# Fitting a helical minibinder to a DUF2249 protein

A lone tyrosine lay amid the leucines, valines and arginines of the binding site, offering both a ring to pack against and a hydroxyl for hydrogen bonding. It belonged to the target, a DUF2249 domain-containing protein from Amycolatopsis.

Target sequence: MVTELQLDGRARAEANARLIAFASGPLTEYLSAADRVLNATAAGAPATRLLVRALRRIQDAVLHSVDELRMLLDGGELDGAEVLDVREIPHGTRHPRIFGRYARLAPGESFVLVNNHDPKPLRREFTATHGEDFTWEYVESGPEKWRVRIGRAAVPA

Starting minibinder, 65 residues: MNLIEELIKGLEEFFEEEKEFLKDVEKSSPEEAKKKFKKNEKKILDFFDDTDNSVFKELKKLLKR

A model of the two together, with the target as the first chain:
């Protein structure tokens, strides 16, 4: 049996790798471009407006990458949220396993289900059983791999 | 809040400010634009200096010039 500490270390290592990729890619590109604009502005170059427009395009790409990091964090991939992959489990045992995992959630907690098809029957069963007390967010929508973040609703403020 | 969430929040806040920064730079004199760019670079470096997280230390090394 893998210990809880060992699982935490692996998830943390994967999160660090994604952050390093962001830093060495989009963030570095933005800072390099900003440095070029700074140098052109200091020299009083007439093309400074064109460089600022190019920097704005790079900024949009960085913002997209930051949004992707936020979505991964919310989906639990950056904070070690449990992933329940049921693709290799017999069909008849999937729903009990999934409901069992859900039952262990505290309010506001979630896990990520990995399935080989859109789990619409499961969603209907969650609605019938829990009404509005659960959350359902597609993180990846096929065609061959489906990831759904299933959570227990937080207490409203 | 963990350090990864703090980093992402900081990046979100920085680039939200950056939308208005670039609009303002287009209206600014070259000397004011240079000053504003230096402030933004300093903000990022200061953010990384305030952390003990090893990921932040690696990011700082990658960004240092």
């Amino acid at each position: 049996m893998v210990t809880e500490l060992q699982l935490d270390g692996r998830a943390r290592a994967e999160a660090n790798a994604r952050l390093i990729a962001f830093a060495s890619g989009p963030l570095t590109e933005y800072l390099s471009a900003a440095d070029r604009v700074l140098n052109a502005t200091a020299a009083g170059a007439p093309a400074t407006r064109l460089l600022v427009r190019a920097l704005r395009r790079i900024q949009d790409a960085v913002l997209h990458s930051v949004d992707e990091l936020r979505m991964l964090l919310d989906g639990g991939e950056l904070d070690g949220a449990e992933v329940l992959d049921v693709r290799e489990i017999p069909h008849g045992t999937r729903h009990p396993r999934i409901f069992g995992r859900y039952a262990r959630l505290a309010p506001g907690e979630s896990f990520v289900l990995v399935n080989n098809h859109d789990p619409k029957p499961l969603r209907r069963e969650f609605t019938a059983t829990h009404g509005e007390d659960f959350t359902w967010e597609y993180v990846e929508s096929g065609p061959e791999k489906w990831r759904v973040r299933i959570g227990r609703a937080a207490v409203p403020a | 809040m963990n350090l990864i969430e703090e980093l992402i929040k900081g990046l979100e806040e920085f680039f939200e400010e950056e939308k208005e920064f670039l609009k303002d730079v287009e209206k600014s004199s070259p000397e004011e634009a240079k000053k504003k760019f230096k402030k933004n670079e300093k903000k990022i470096l200061d953010f990384f200096d305030d952390t003990d997280n090893s990921v932040f230390k690696e990011l700082k090394k990658l960004l240092k010039r």

Nothing was measured in the laboratory: every structure and every effect was a computed prediction.

The starting binder had three helices. Along the first, Ile8, Leu11, Phe15 and Leu22 supplied nonpolar contacts, Glu18 hydrogen-bonded to target Tyr30, and Glu12 and Glu26 paired with target arginines. Each candidate made changes to the best binder so far, called the baseline.

## Candidate 1: p.Ile8Lys and p.Val55Leu

When p.Ile8Lys and p.Val55Leu were applied, predicted binding weakened greatly. Binder Ile8 had rested against target Leu69, Arg70 and Leu73, and Val55, on the binder's third helix, against target Asn16 and Leu19. The candidate had no reliable placement. A positive lysine beside two leucines and an arginine was a plausible cause, although the larger side chain at position 55 may have contributed. The baseline stood.

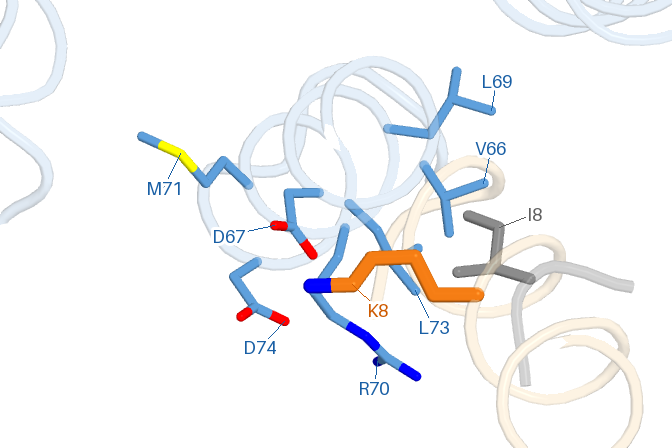
The p.Ile8Lys change, with the old side chain gray, the new one orange, and target residues including Leu69, Arg70 and Leu73 blue. These views use one predicted model apiece and draw its polar contacts as dashes; some don't hold up in repeat predictions, and the text doesn't count them.

## Candidate 2: p.Glu12Tyr, p.Glu18Leu and p.Leu22Phe

Relative to the baseline, p.Glu12Tyr, p.Glu18Leu and p.Leu22Phe were predicted to be highly detrimental to binding. Tyrosine could not reproduce the salt bridge from binder Glu12 to target Arg70, nor leucine the hydrogen bonds from binder Glu18 to target Tyr30 and Gln59. Phenylalanine added bulk where binder Leu22 had met target Leu55 and Arg56. Any of these might explain why no convincing complex emerged, and all were discarded.

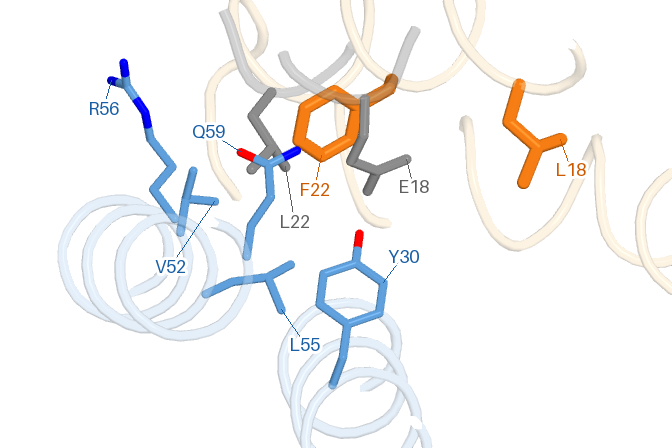
The p.Leu22Phe and p.Glu18Leu changes with target Tyr30, Leu55, Arg56 and Gln59.

## Candidate 3: p.Glu12Asp and p.Leu22Ile

The main point about p.Glu12Asp with p.Leu22Ile was that the pair weakened the modelled interaction. Both changes preserved chemical character, yet the binder's position became uncertain. The shorter aspartate may have reached target Arg70 poorly, or isoleucine, which branches nearer the backbone, may have fitted less well against target Leu55 and Arg56. Neither was kept.

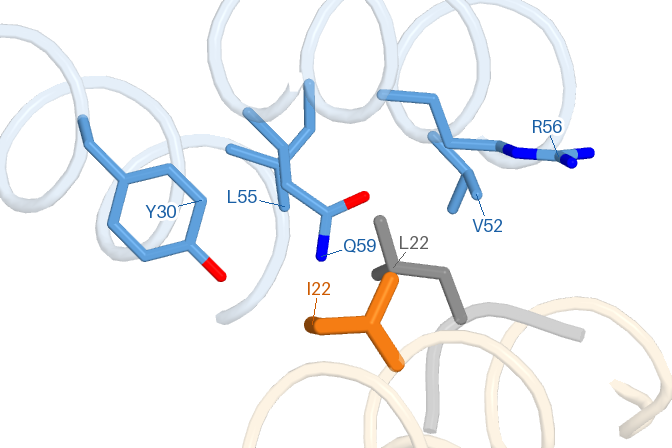
The p.Leu22Ile change with target Val52, Leu55 and Arg56.

## Candidate 4: p.Glu12Gly and p.Leu22Glu

With p.Glu12Gly and p.Leu22Glu, the expected outcome was a far looser binder than the baseline. No dependable arrangement was found. Glycine removed a charged partner of target Arg70 and tends to destabilize helices, while glutamate, though able in principle to pair with target Arg56, probably made poor cover for target Leu55. The starting design remained the baseline.

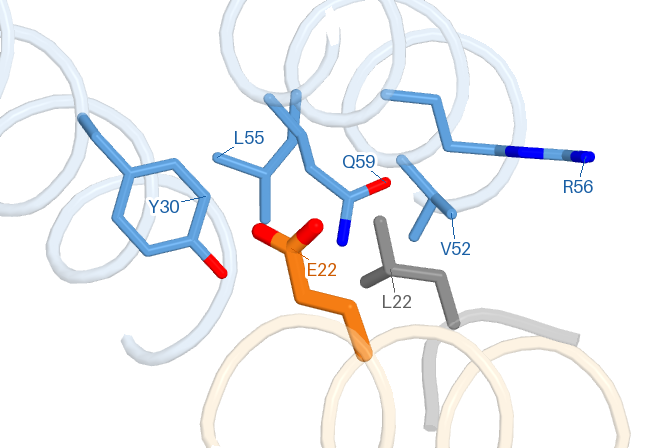
The p.Leu22Glu change with target Leu55, Arg56 and Gln59.

## Candidate 5: p.Glu18Asp and p.Phe37Val

When p.Glu18Asp and p.Phe37Val were introduced, predicted binding strengthened greatly. Binder Asp18 kept the hydrogen bond to target Tyr30 and also packed against it. On the second helix, the new valine retained the phenylalanine's contacts with target Val37, Leu38 and Leu55 and added Ala34.

Binder Phe15 took over from position 18 in making a backbone hydrogen bond with target Gln59, and binder Val25 and Pro30 reached target Val52 and Ala45, respectively. The smaller side chains may have let the helices settle closer, though neither could be credited alone. Both entered the baseline.

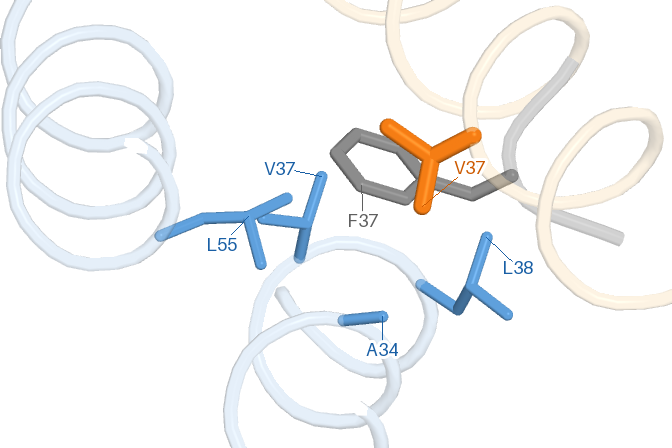
The p.Phe37Val change with target Ala34, Val37, Leu38 and Leu55.

## Candidate 6: p.Leu11Glu, p.Phe14Tyr and p.Glu41Gln

Against the new baseline, p.Leu11Glu, p.Phe14Tyr and p.Glu41Gln were computed to be very harmful to binding. Binder Leu11 had covered target Phe22 and Val66, whereas Phe14 had only grazed target Tyr30. Glutamine removed a negative charge near target Asp35, but any relief was perhaps outweighed by placing glutamate on a nonpolar patch. The binder could not be positioned with confidence, and the set was dropped.

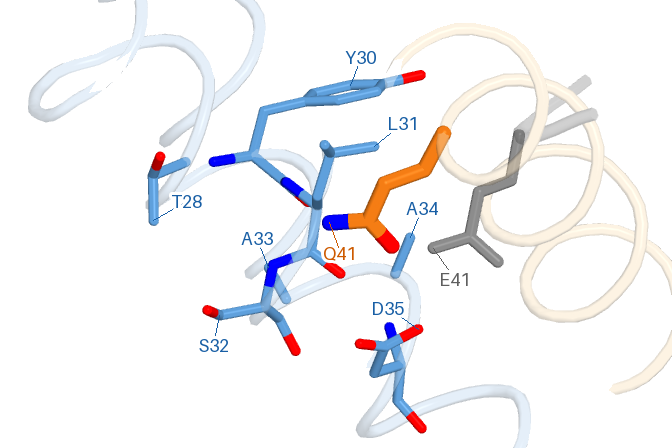
The p.Glu41Gln change with target Leu31, Ala34 and Asp35.

## Candidate 7: p.Leu7Tyr and p.Ile8Arg

What mattered about p.Leu7Tyr and p.Ile8Arg was that they sharply weakened the predicted interaction. The binder sat differently: its Tyr7 found no stable partner where leucine had met target Leu19, and its Arg8 lay against target Phe22 instead of Leu69, Arg70 and Leu73. As with lysine earlier, a positive charge seemed ill suited to position 8, though it was never tested alone. The baseline was retained.

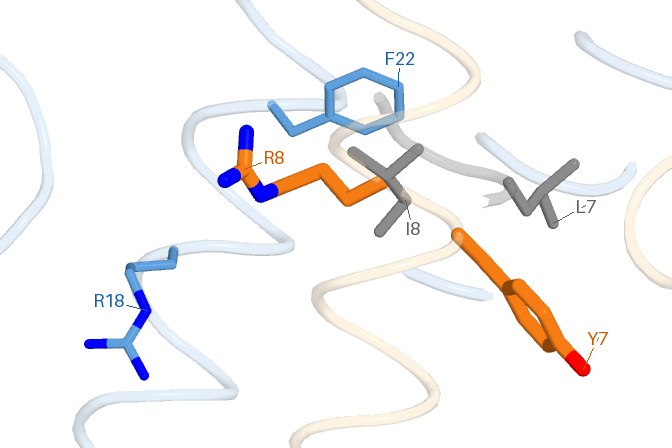
The p.Ile8Arg and p.Leu7Tyr changes with target Arg18 and Phe22.

## Candidate 8: p.Ile44Leu and p.Asp50Asn

For p.Ile44Leu and p.Asp50Asn, the prediction was a tighter binder than the baseline. On the second helix, Ile44 had merely brushed target Leu31, whereas Leu44 packed against target Tyr30. Binder position 50 had no persistent contact before or after. Elsewhere, binder Ile4 gained contact with target Asp79, and binder Leu62 with target Ala23. Better enclosure of the tyrosine was a reasonable explanation, but removing a charge might also have helped. Both changes were carried forward.

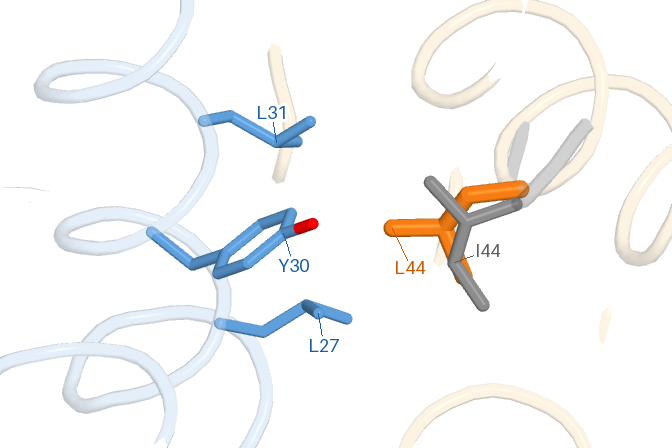
The p.Ile44Leu change with target Leu27, Tyr30 and Leu31.

## Candidate 9: p.Glu5Gln and p.Leu22Met

Once p.Glu5Gln and p.Leu22Met were made, modelled binding became much weaker. Binder Glu5 had lain against target Leu73, and binder Leu22 against target Leu55, Arg56 and Gln59. In a rearranged complex, the glutamine scarcely reached target Arg18, and the methionine met target Tyr30, Ala34 and Val37. Together with the earlier replacements, this suggested that position 22 depended on leucine's shape as well as its nonpolar character. Neither change was adopted.

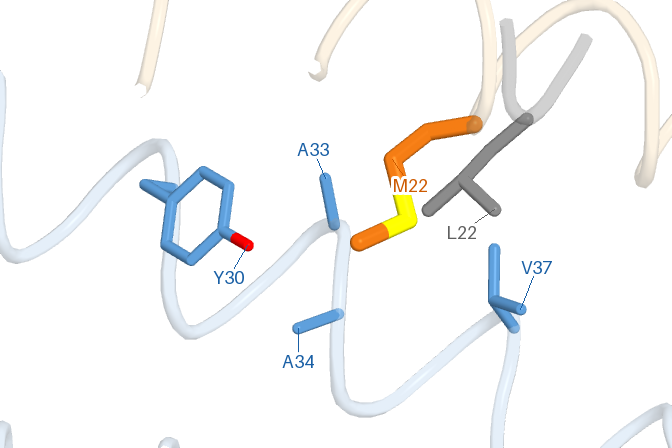
The p.Leu22Met change with target Tyr30, Ala34 and Val37.

## Candidate 10: p.Phe14Leu and p.Glu41Asp

Compared with the baseline, p.Phe14Leu and p.Glu41Asp were expected to be strongly unfavorable for binding. The binder shifted, and its position 14 exchanged a glancing contact with target Tyr30 for packing against Leu51. Position 41 left target Leu31 and Asp35 for the stretch from Ala45 to Thr48, where it formed hydrogen bonds. These new bonds apparently did not compensate for losing the earlier arrangement, and the pair was set aside.

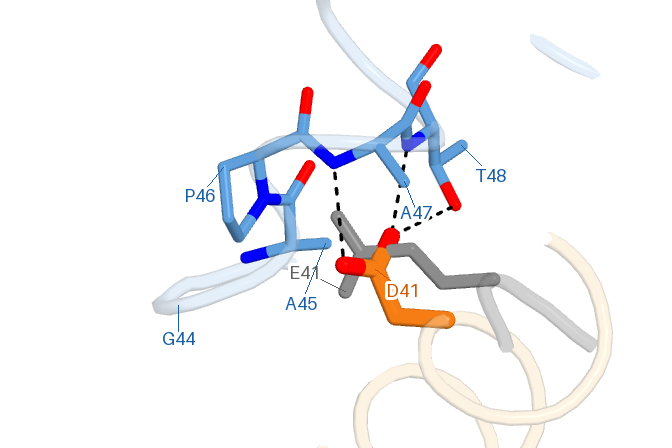
The p.Glu41Asp change with target Ala45, Pro46, Ala47 and Thr48.

## Candidate 11: p.Leu7Ser, p.Pro30Tyr and p.Arg65Leu

The essential result of p.Leu7Ser, p.Pro30Tyr and p.Arg65Leu was a much weaker computed interaction. Serine offered less nonpolar surface to target Leu19, tyrosine added bulk where proline had fitted against target Ala45 and Thr48, and the binder's terminal residue could no longer form its salt bridge with target Asp35. Without a trustworthy complex, these possible costs could not be separated. The baseline stayed in place.

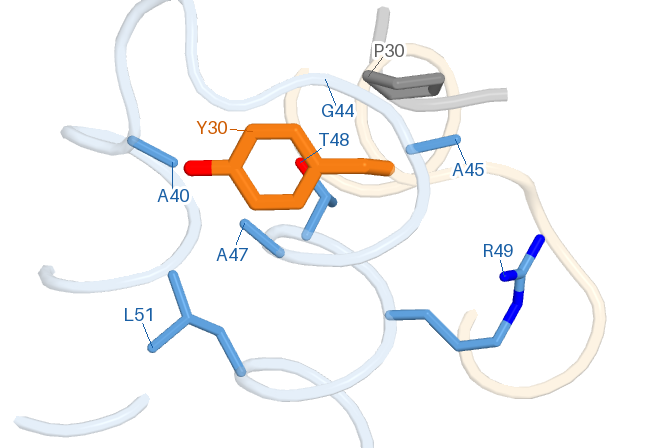
The p.Pro30Tyr change with target Ala45, Thr48 and Arg49.

## Candidate 12: p.Val37Ser and p.Glu41Tyr

When p.Val37Ser and p.Glu41Tyr were applied, predicted affinity fell steeply. The binder's valine had touched target Ala34, Val37, Leu38 and Leu55, but serine kept only Leu38. Binder Tyr41 lay against target Tyr30 and Ala34, where glutamate had met Leu31 near Asp35. Hydrogen bonding with target Gln59 also passed from binder Phe15 to Asp18. Lost nonpolar packing at position 37 was a likely cost, although the bulky tyrosine could have shared responsibility. Both were rejected.

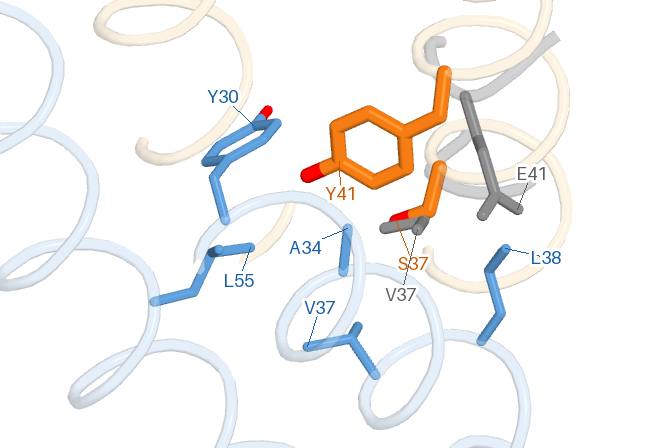
The p.Glu41Tyr and p.Val37Ser changes with target Tyr30, Ala34, Leu38 and Leu55.

## Candidate 13: p.Phe14His, p.Pro30Ala and p.Lys34Arg

Relative to the baseline, p.Phe14His, p.Pro30Ala and p.Lys34Arg were predicted to impair binding severely. Binder Lys34 had packed against target Val37, Leu38 and Ala40 and bonded to the Ala40 backbone; in the altered pose, arginine only skimmed target Thr41. Binder Ala30 lost proline's hold on target Ala45 and Thr48, while histidine, like phenylalanine, hardly touched target Tyr30. The start of the second helix thus appeared to help seat the binder. None of the changes was kept.

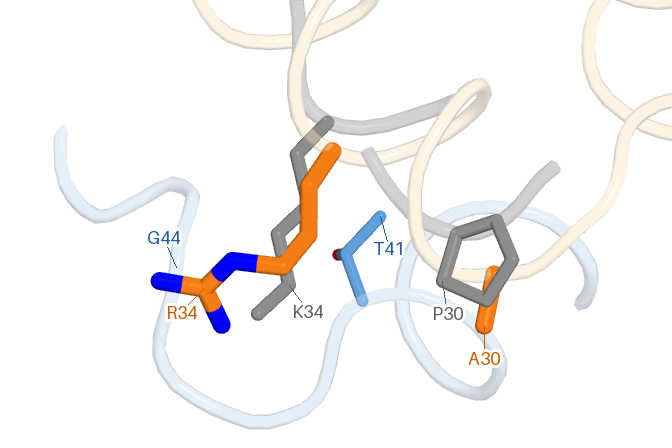
The p.Lys34Arg and p.Pro30Ala changes with target Thr41 and Gly44.

## Candidate 14: p.Glu26Tyr and p.Leu45Met

The point to note about p.Glu26Tyr and p.Leu45Met was that they greatly weakened the modelled interaction. Binder Glu26 had nestled among target Arg49, Val52, Arg53 and Arg56, forming salt bridges with the last two, while binder Leu45 had made only marginal contact with target Leu31. No secure placement remained, plausibly because the arginine cluster had lost its counter-charge. The baseline was unchanged.

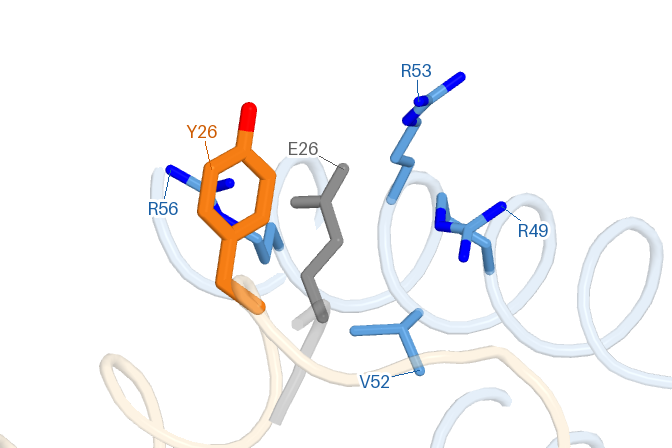
The p.Glu26Tyr change with target Arg49, Val52, Arg53 and Arg56.

## Candidate 15: p.Ile8Leu and p.Asp18Ala

The central finding for p.Ile8Leu and p.Asp18Ala was a large loss of predicted affinity. Alanine could not hydrogen-bond to target Tyr30, and leucine presented a different shape to target Leu69, Arg70 and Leu73. The missing bond seemed the simpler explanation, but the complex was too uncertain to confirm it. Neither change was carried forward.

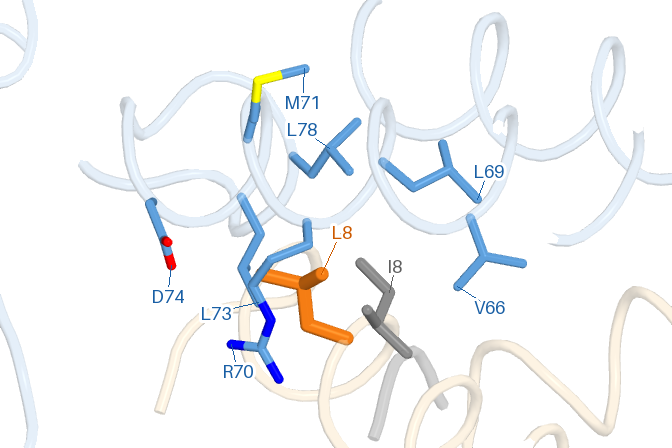
The p.Ile8Leu change with target Leu69, Arg70 and Leu73.

## Candidate 16: p.Ile4Met, p.Glu6Lys and p.Leu59Phe

With p.Ile4Met, p.Glu6Lys and p.Leu59Phe, the binder was expected to hold more tightly than the baseline. Its Met4 kept contact with target Leu19 and Leu78 and exchanged Asp79 for Leu73. On the third helix, Phe59 kept target Ala23, gave up Leu19 and reached Leu27 and Leu31. Binder Lys6, like the glutamate before it, had no lasting target contact.

Binder Met1 and Asn2 gained hydrogen bonds with target Asp85, and Asn2 another with target Arg97, although some packing was lost, including that of binder Glu5 against target Leu73. Fuller coverage of the target's leucines may have produced the gain, but no change was isolated. All three were accepted.

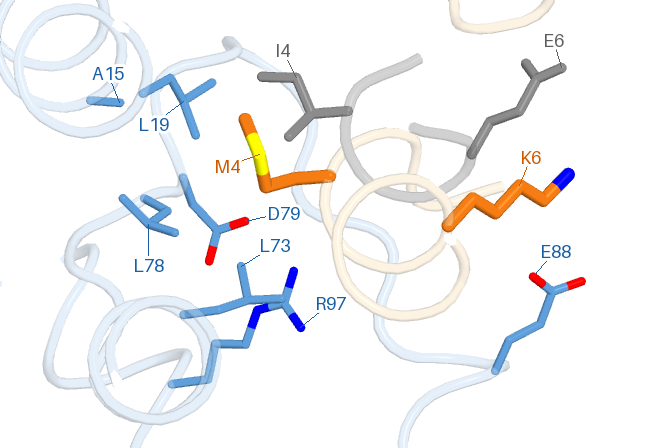
The p.Ile4Met and p.Glu6Lys changes with target Leu19, Leu73, Leu78 and Arg97.

## The resulting design

Candidate 16 was the best overall, with far better predicted binding than the starting design. It carried p.Ile4Met, p.Glu6Lys, p.Glu18Asp, p.Phe37Val, p.Ile44Leu, p.Asp50Asn and p.Leu59Phe.

Final sequence: MNLMEKLIKGLEEFFEEDKEFLKDVEKSSPEEAKKKVKKNEKKLLDFFDNTDNSVFKEFKKLLKR

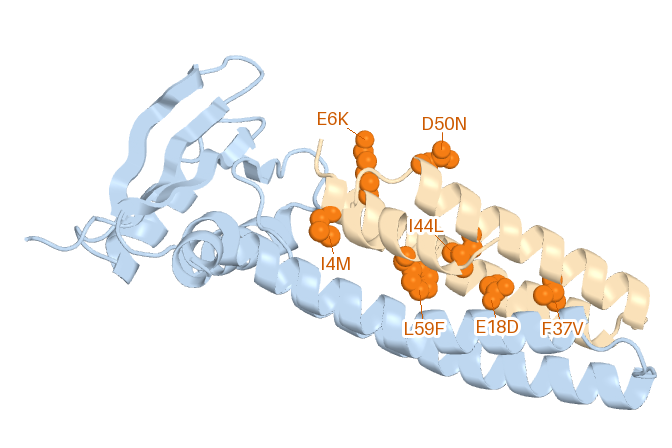
The whole final complex, with the target pale blue, the binder pale orange, and side chains that differ from the start as orange spheres.

## What the target wanted from a binder

The predictions favored a nonpolar face built from binder Met4, Ile8, Leu11, Phe15 and Leu22, supported by a compact valine at position 37 and by Phe48, Phe56 and Phe59 around target Leu27. Target Tyr30 was best served by a short hydrogen-bonding acid at binder position 18, accompanied by leucine at 44. Glutamates at binder positions 12 and 26 matched the target's arginines, while binder Pro30 and Lys34 appeared to seat the second helix.

The predictions argued against charge at binder positions 8, 11 and 22, a polar residue at 37, and removal of the acids at 12, 18 and 26. Even conservative replacements at 8, 22 and 41 occurred only in losing candidates, although binder Glu41 lay near a like charge. Because changes always came in groups, each of these preferences remained an inference.